Scientist: The target is an HTH LytTR-type domain-containing protein from an unclassified Flavihumibacter.

Target sequence: MDTALVLLCIQRRLHKINVQEILFLKASGRYCTLHTDSKKIKMLLNLGKLSQQLPARHFSRVHRGYLVAWEKIKQITSKWILIGNEKIPLTRGGRKILFQLLSC

Starting nanobody sequence: QVQLVESGGGLVQPGGSLRLSCAASGFTSDILLMAWFRQAPGKEREGVSWLFIKDSGATYVDSVKDRFTISRHNANNTVYLQMNMLKPEDTAIYYCAAAVLDSASGSIKRLRYWGQGTQVTVSS

Here is the predicted structure of the unmutated complex.
Amino acid sequence: MDTALVLLCIQRRLHKINVQEILFLKASGRYCTLHTDSKKIKMLLNLGKLSQQLPARHFSRVHRGYLVAWEKIKQITSKWILIGNEKIPLTRGGRKILFQLLSC
Amino acid sequence: QVQLVESGGGLVQPGGSLRLSCAASGFTSDILLMAWFRQAPGKEREGVSWLFIKDSGATYVDSVKDRFTISRHNANNTVYLQMNMLKPEDTAIYYCAAAVLDSASGSIKRLRYWGQGTQVTVSS
């Protein structure tokens, strides 16, 4: 059973976030938005640094602008994945990453 | 009962062709992806080609690109692998696999459903 809480250090403050609630992180310029079942948390931090603070086995960088809780994916096609209300583009590289992830 | 059944394997000369079939039955959850894997003697199982069921998009590993074609027939859950220009290096047991959206958990599951495999032998 995975630990439910993760501490994220954002702008010198600690935030407790339930890992099981995280759907995806989305990059937007200098900001990254963490999307959960109920809310969005906007952070002045890049996606790469945020990904280092999350449990790697549950998240996949299927797109350069997204880090996705892959078990929360509800639909896939060759062109996009659906998670929450977001269709995330699936590039050729992303398709291979997703397949390798599903194969393990 | 959920079942994947492969067929179409056999012995063929280099340069020849074979068409593998994978019939899926008993699935009540949405099948998201169907894939072909192969395992050569003494090697680990490797992915060959996969088909996204929703849009029929196909992906191939580089070693079989332009020689193999994955497809699905209308109105049934049968996936095919057309293998052309076969080489001795393609000799392996070929497996069909499927990934589904599990209705009970609402989660995508790893490739959990596998067939028994069909032997393909390419020899001069």
């Amino acid at each position: 059973m995975d630990t439910a809480l993760v501490l994220l250090c954002i702008q010198r403050r600690l935030h407790k976030i339930n890992v099981q609630e995280i759907l995806f992180l989305k990059a937007s310029g200098r900001y990254c938005t963490l999307h959960t079942d109920s809310k969005k948390i906007k952070m002045l931090l890049n996606l790469g640094k945020l990904s280092q603070q999350l449990p790697a086995r549950h998240f996949s960088r299927v797109h350069r602008g997204y880090l996705v809780a892959w078990e929360k994916i509800k639909q896939i096609t060759s062109k996009w994945i659906l998670i929450g209300n977001e269709k995330i583009p699936l590039t050729r590289g992303g398709r291979k990453i997703l397949f390798q992830l599903l194969s393990c | 009962q959920v079942q994947l059944v492969e067929s179409g394997g056999g012995l063929v000369q280099p340069g020849g062709s074979l068409r593998l079939s994978c019939a899926a039955s008993g699935f009540t959850s949405d099948i998201l992806l169907m894939a072909w894997f192969r395992q050569a003697p003494g090697k680990e199982r490797e992915g060959v080609s996969w088909l996204f069921i929703k849009d029929s998009g196909a992906t191939y590993v580089d070693s079989v690109k332009d020689r193999f074609t994955i497809s699905r027939h209308n109105a049934n859950n049968t996936v095919y692998l057309q293998m052309n220009m076969l080489k001795p290096e393609d000799t392996a047991i070929y497996y069909c696999a499927a990934a589904v959206l599990d209705s009970a958990s609402g989660s995508i599951k790893r490739l959990r459903y596998w067939g028994q495999g069909t032997q393909v032998t390419v020899s001069s």

All structures and outcomes here are computed predictions, with no experimental confirmation.

The first variant carries binder edits L33H, G57R and L111M. Originally, Leu33 rests on the target's Ile76 and Phe99, Gly57 grazes its Ser78, and Leu111 contacts its Leu102 and Ser103, with a backbone hydrogen bond to Leu102. Do these edits weaken predicted binding?

Colleague: Yes, they do, so the starting design stays. The pose shifts, His33 loses target Phe99, Met111 lacks the hydrogen bond, and Arg57 lies near target Arg95. Lost packing and charge repulsion may both contribute, but no edit can be singled out.

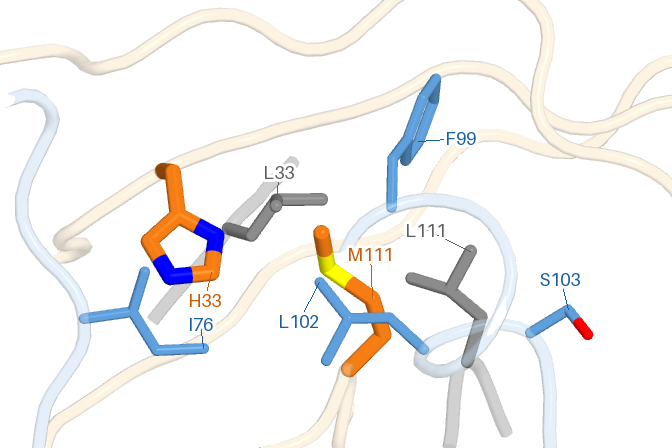
Binder edits L111M and L33H, with old side chains gray, new ones orange, and target Ile76, Phe99, Leu102 and Ser103 blue. Only one of the repeated predictions is pictured each time, with dashes for its possible hydrogen bonds; the description keeps to bonds found in a majority of the models.

Scientist: Next come F52V, S107Y and I108L. In CDR2, Phe52 contacts target Ile76, Thr77, Ser78, Leu90 and Arg95. In CDR3, Ser107 brushes target Glu71, while Ile108 meets target Trp70, Glu71, Ile73, Ile76 and Leu102. What's the predicted binding outcome?

Colleague: An improvement, and all three edits carry forward. Val52 touches target Thr77, Tyr107 lies against target Lys72 and Lys74, and Leu108 forms a backbone hydrogen bond with target Ile73. Binder Arg110 also gains a salt bridge to target Glu71. CDR3 may fit better, though the credit belongs to the edits as a set.

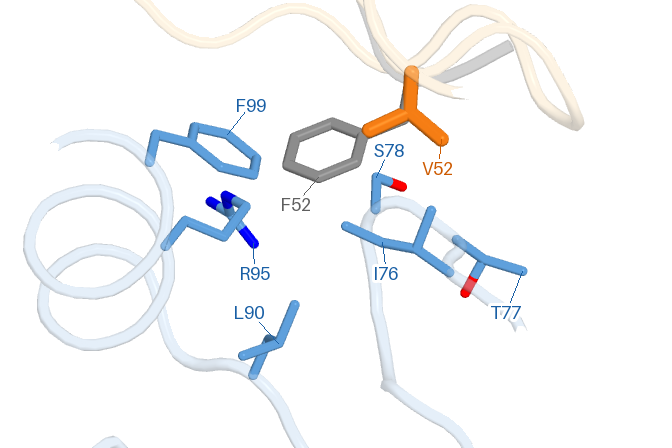
Binder edit F52V beside target Ile76, Thr77, Ser78, Leu90, Arg95 and Phe99.

Scientist: Binder Thr59, in CDR2, sits against target Phe99. Is complex formation predicted to be favoured or disfavoured by T59P?

Colleague: Strongly disfavoured, and no reliable binding arrangement emerges. Proline restricts the backbone and removes its amide hydrogen, so it may distort this part of CDR2.

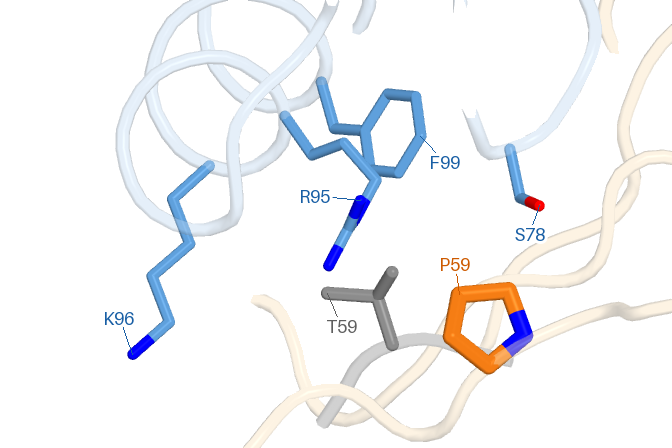
Binder edit T59P, overlaid on the earlier pose, with target Ser78, Arg95, Lys96 and Phe99.

Scientist: Now W50V, V52H and T59F, all in CDR2. Trp50 contacts target Phe99 and Gln100, Val52 meets target Thr77, and Thr59 touches target Phe99. Is a gain in affinity expected?

Colleague: No, predicted affinity falls. Val50 keeps only target Phe99, His52 reaches target Thr77 and Ser78, and Phe59 meets target Arg95 and Phe99. Binder Leu32 and Leu33 slip off target Ile76 and Phe99, respectively, so redistributing the bulk may spoil the hydrophobic fit.

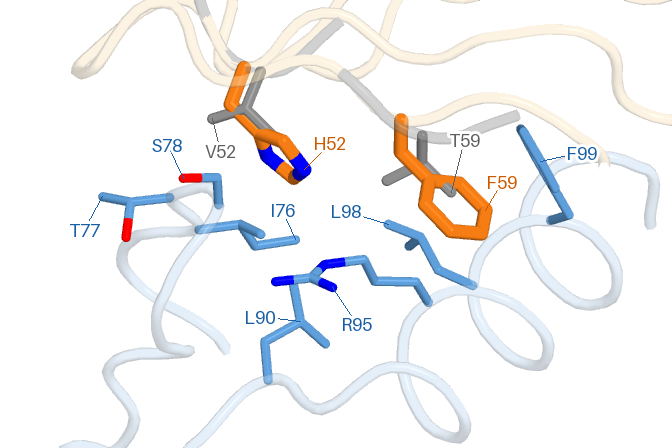
Binder edits V52H and T59F near target Thr77, Ser78, Arg95 and Phe99.

Scientist: Binder Lys109, in CDR3, only grazes target Leu102. Does K109T weaken modelled binding?

Colleague: No, it strengthens it in the prediction, and the edit joins the best design so far. Thr109 still only grazes target Leu102, and binder Leu111 stops packing against that residue. The contacts don't explain the gain.

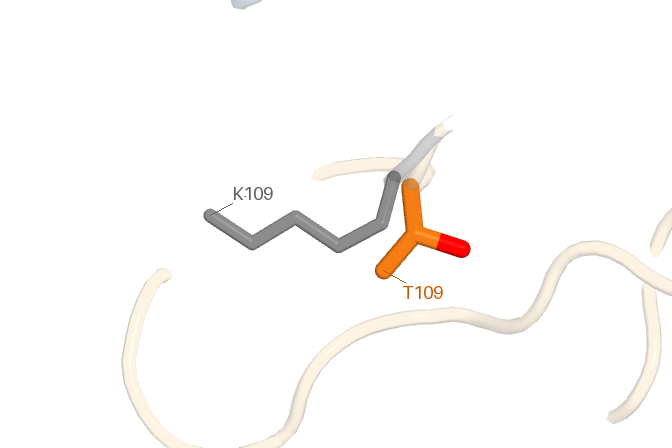
Binder edit K109T, with no target residue close enough to draw.

Scientist: In that design, binder Val52 nestles against target Ile76, Thr77 and Phe99. What's the computed binding outcome of V52N?

Colleague: A large reduction. Asn52 keeps target Thr77 and hydrogen-bonds to the backbone of target Ile76, but it loses the packing against Ile76 and Phe99, and the binder moves. A polar amide probably suits this largely hydrophobic spot poorly, even with a hydrogen bond.

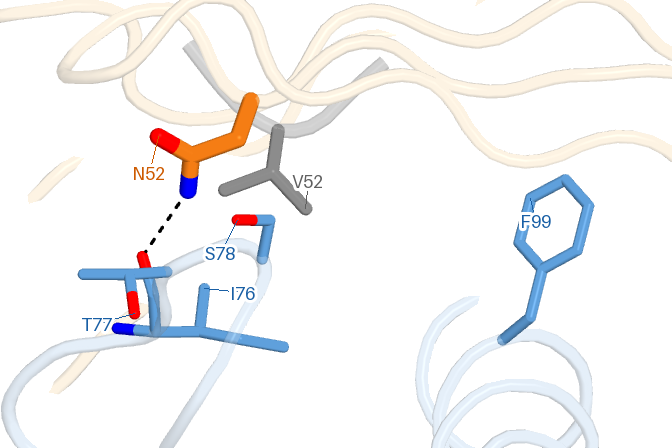
Binder edit V52N with target Ile76, Thr77, Ser78 and Phe99.

Scientist: Binder Tyr107 lies along target Lys72 and Lys74. Does the prediction favour or disfavour complex formation with Y107W?

Colleague: Neither; formation looks unaffected, and tyrosine stays. Trp107 contacts target Glu71 instead. The backbone bond of binder Leu108 switches from target Ile73 to Glu71, and binder Arg110 loses its salt bridge. The loop seems to have a comparable alternative arrangement.

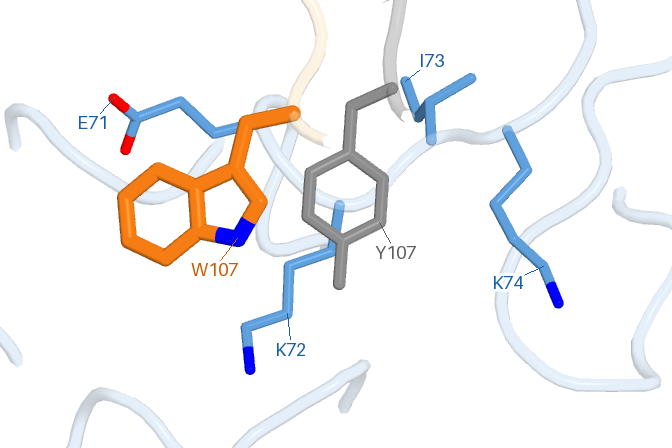
Binder edit Y107W with target Glu71, Lys72, Ile73 and Lys74.

Scientist: Take L33M, L101M and Y107H. Binder Leu33 touches target Phe99, Leu101 touches target Lys74, and Tyr107 spans target Lys72 and Lys74. Do these edits raise predicted affinity?

Colleague: No, they reduce it. Met33 moves to target Leu102, Met101 keeps target Lys74, and His107 turns to target Glu71. CDR3 rearranges much as it does with the tolerated Trp107, so that alone is an unlikely cause. Losing the Phe99 contact may matter, but it isn't isolated here.

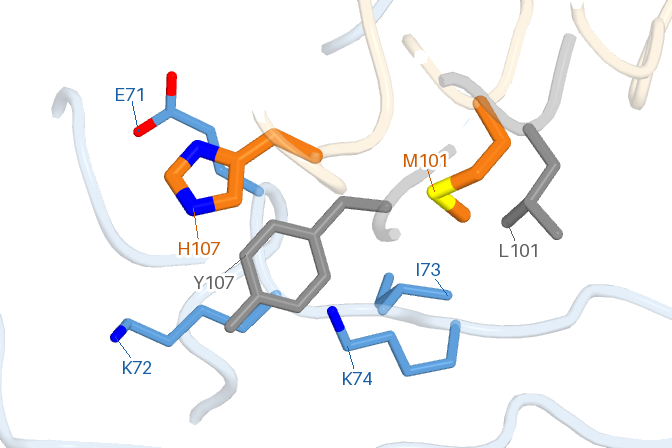
Binder edits Y107H and L101M with target Glu71, Lys72, Ile73 and Lys74.

Scientist: Binder Leu32, in CDR1, leans on target Ile76. Is L32F expected to weaken binding?

Colleague: Yes, it is. Phe32 keeps target Ile76 and adds Leu102, but binder Leu101 and Tyr107 both leave target Lys74, and binder Lys54 leaves target Gln75. The larger ring may nudge neighbouring loops out of place.

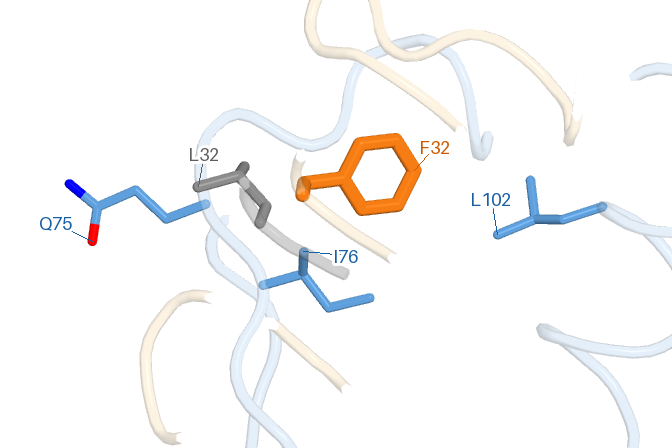
Binder edit L32F with target Gln75, Ile76 and Leu102.

Scientist: Then L32Q, V52S and D55E. Binder Leu32 contacts target Ile76, and Val52 contacts target Ile76, Thr77 and Phe99. Binder Asp55 sits on target Thr77 and Ser78, hydrogen-bonding to the serine's backbone and side chain. What happens to predicted binding?

Colleague: It drops sharply. In a shifted pose, Gln32 has no lasting contact, Ser52 bonds to the backbone of target Ile76, and Glu55 bonds to target Ser78 but misses its backbone. Both the added polarity and glutamate's extra length could be costly.

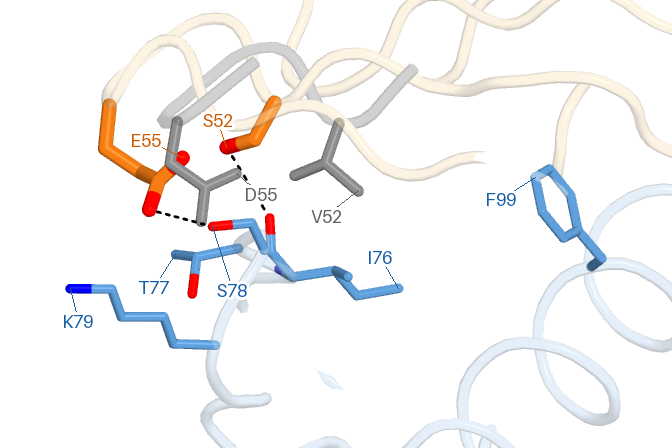
Binder edits D55E and V52S with target Ile76, Thr77, Ser78, Lys79 and Phe99.

Scientist: Binder Lys54, in CDR2, touches target Gln75 and Thr77. Is modelled complex formation favoured or disfavoured by K54Q?

Colleague: Neither, so lysine stays. Gln54 keeps target Thr77 and lets go of Gln75, suggesting that neither the Gln75 contact nor the positive charge contributes much.

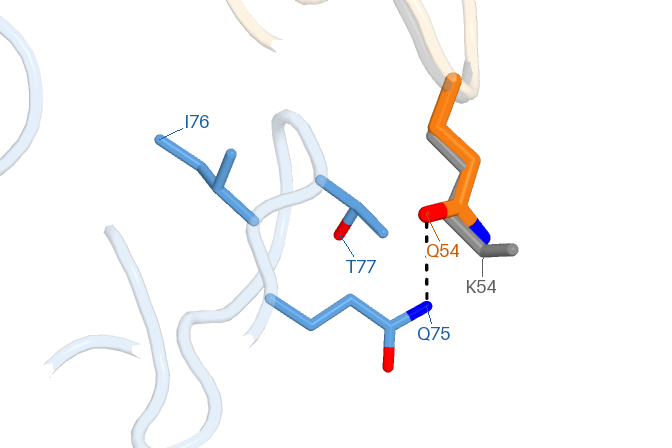
Binder edit K54Q with target Gln75, Ile76 and Thr77.

Scientist: Consider V52L, T59H and G106P. Binder Val52 meets target Ile76, Thr77 and Phe99, Thr59 meets target Phe99, and Gly106 skims target Ile73 and Lys74. Is this a predicted gain in affinity?

Colleague: No, computed affinity falls steeply. The new residues keep those contacts, and Leu52 adds target Ser78. However, binder Tyr107 loses target Lys74, and binder Arg110 loses target Leu102. Crowding or a stiffened CDR3 is possible, but these modest changes hardly explain so large a loss.

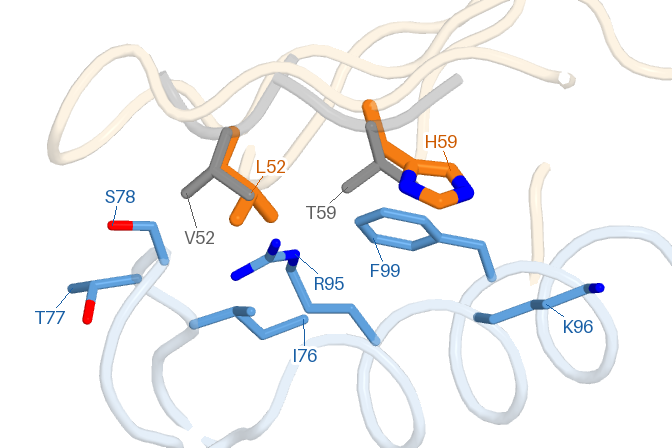
Binder edits V52L and T59H near target Ile76, Thr77, Ser78 and Phe99.

Scientist: G106V, Y107K and L111Q all fall in CDR3. Gly106 skims target Ile73 and Lys74, and Tyr107 rests on target Lys72 and Lys74. Leu111 touches target Ser103 and bonds through its backbone to target Leu102. Do these edits weaken predicted binding?

Colleague: Yes, greatly. None of the new residues holds a stable contact, the binder shifts, and both the backbone bond to target Ile73 and the salt bridge to target Glu71 disappear. Lys107 may be repelled by the target's lysines, though either companion edit could also unseat the loop.

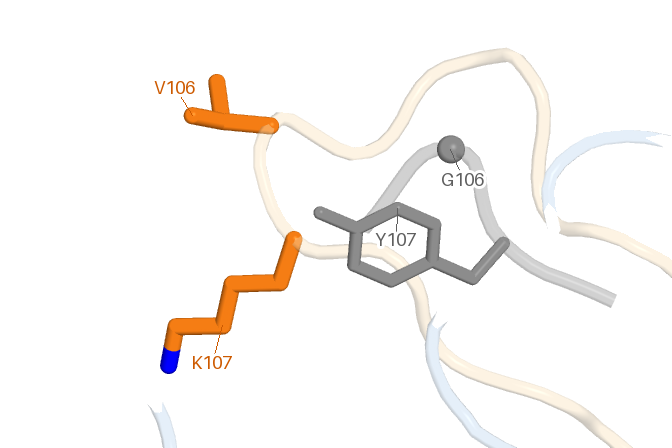
Binder edits Y107K and G106V, with the old binder overlaid on the new pose and no target residue close enough to draw.

Scientist: Next are L32S, L101W and Y107R. Binder Leu32 contacts target Ile76, Leu101 contacts target Lys74, and Tyr107 contacts target Lys72 and Lys74. What's the expected binding outcome?

Colleague: A large reduction. Ser32 and Trp101 only brush the former partners, while Arg107 lies against target Lys72, bringing positive charges together. Binder Val52 also loses target Ile76. Looser packing and repulsion plausibly combine.

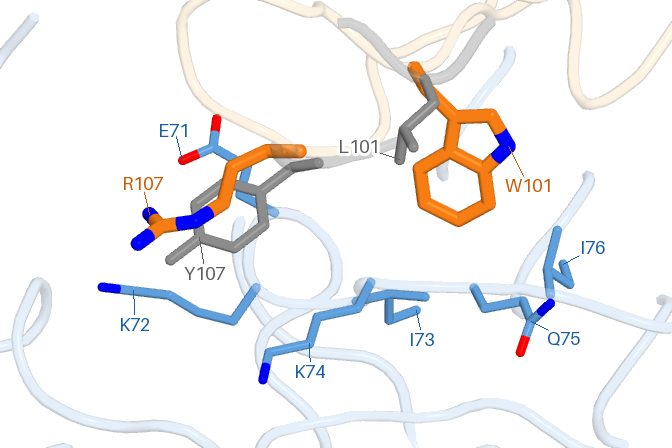
Binder edits Y107R and L101W along the target stretch from Glu71 to Ile76.

Scientist: Binder Asp55 rests on target Thr77 and Ser78 and hydrogen-bonds to that serine. Is complex formation predicted to be favoured or disfavoured by D55N?

Colleague: Heavily disfavoured, with no dependable placement of the binder. Asparagine is nearly the same size, but it is neutral and replaces an accepting oxygen with a donor group. That suggests the carboxylate itself matters.

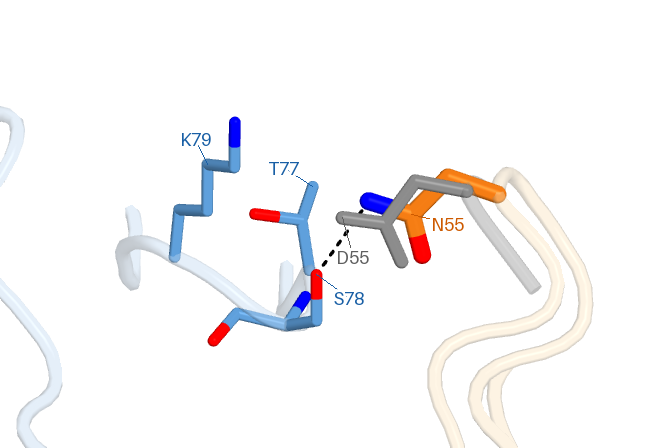
Binder edit D55N with target Thr77, Ser78 and Lys79.

Scientist: Binder Val52 touches target Ile76, Thr77 and Phe99. Is V52A a gain-of-affinity edit in the prediction?

Colleague: No, predicted affinity is about the same, and valine stays. Ala52 retains target Ile76 and Thr77 without reaching Phe99, while the backbone bond of binder Leu108 moves to target Glu71. A small nonpolar side chain appears sufficient here.

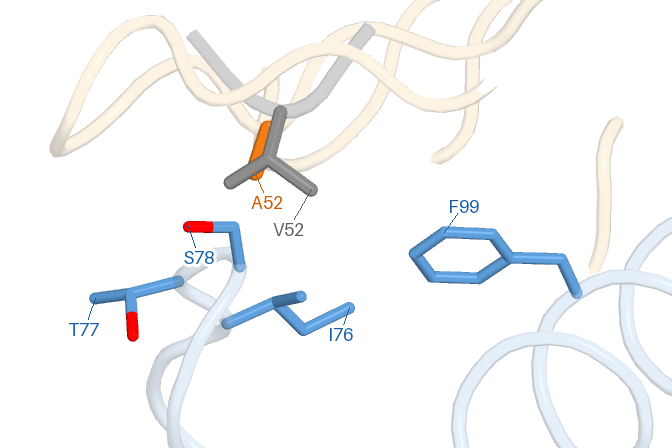
Binder edit V52A with target Ile76, Thr77, Ser78 and Phe99.

Scientist: D55Y replaces the binder aspartate that contacts target Thr77 and hydrogen-bonds to target Ser78. Does it weaken computed binding?

Colleague: Yes, severely, and the binder finds no convincing pose. A bulky, neutral ring probably cannot reproduce the short carboxylate's hydrogen bonds.

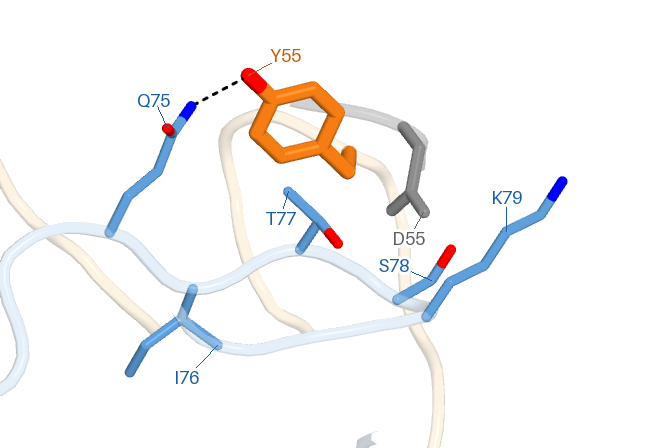
Binder edit D55Y with target Gln75, Ile76, Thr77, Ser78 and Lys79.

Scientist: Which design comes out best overall?

Colleague: The one carrying F52V, S107Y, I108L and K109T. Its predicted binding is far better than the starting design's, and its interface is modelled with confidence.

Final sequence: QVQLVESGGGLVQPGGSLRLSCAASGFTSDILLMAWFRQAPGKEREGVSWLVIKDSGATYVDSVKDRFTISRHNANNTVYLQMNMLKPEDTAIYYCAAAVLDSASGYLTRLRYWGQGTQVTVSS

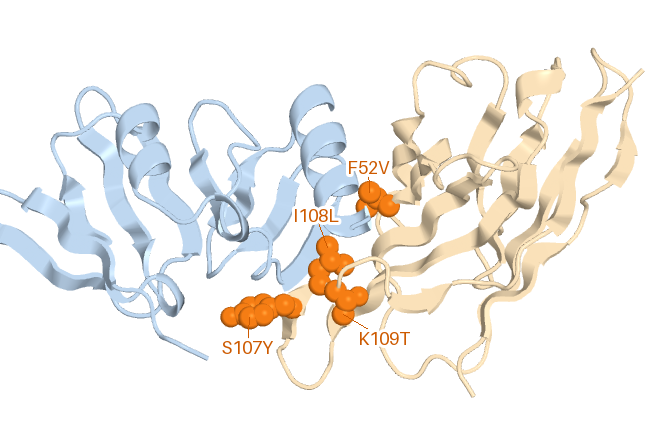
The final complex, with the target pale blue, the binder pale orange, and side chains that differ from the start as orange spheres.

Scientist: So what does this target want from a binder?

Colleague: The predictions favour hydrophobic cover over the target's Ile76, Phe99 and Leu102, supplied by binder Leu32, Leu33, Trp50, Val52 and Leu108. Binder position 52 does well with a small nonpolar side chain, valine or alanine. The clearest polar preference is binder Asp55, hydrogen-bonded to target Ser78.

In CDR3, they favour a large aromatic at 107, tyrosine or tryptophan, and threonine over lysine at 109. Binder Leu108 and Leu111 make backbone hydrogen bonds to the target, while the salt bridge from binder Arg110 to target Glu71 appears dispensable.

On the binder, the predictions argue against replacing Asp55, and against proline at 59, asparagine at 52 or phenylalanine at 32. Positive charge at 107 and polar side chains at 32, 33 or 111 also look unfavourable, though that evidence comes only from combined edits.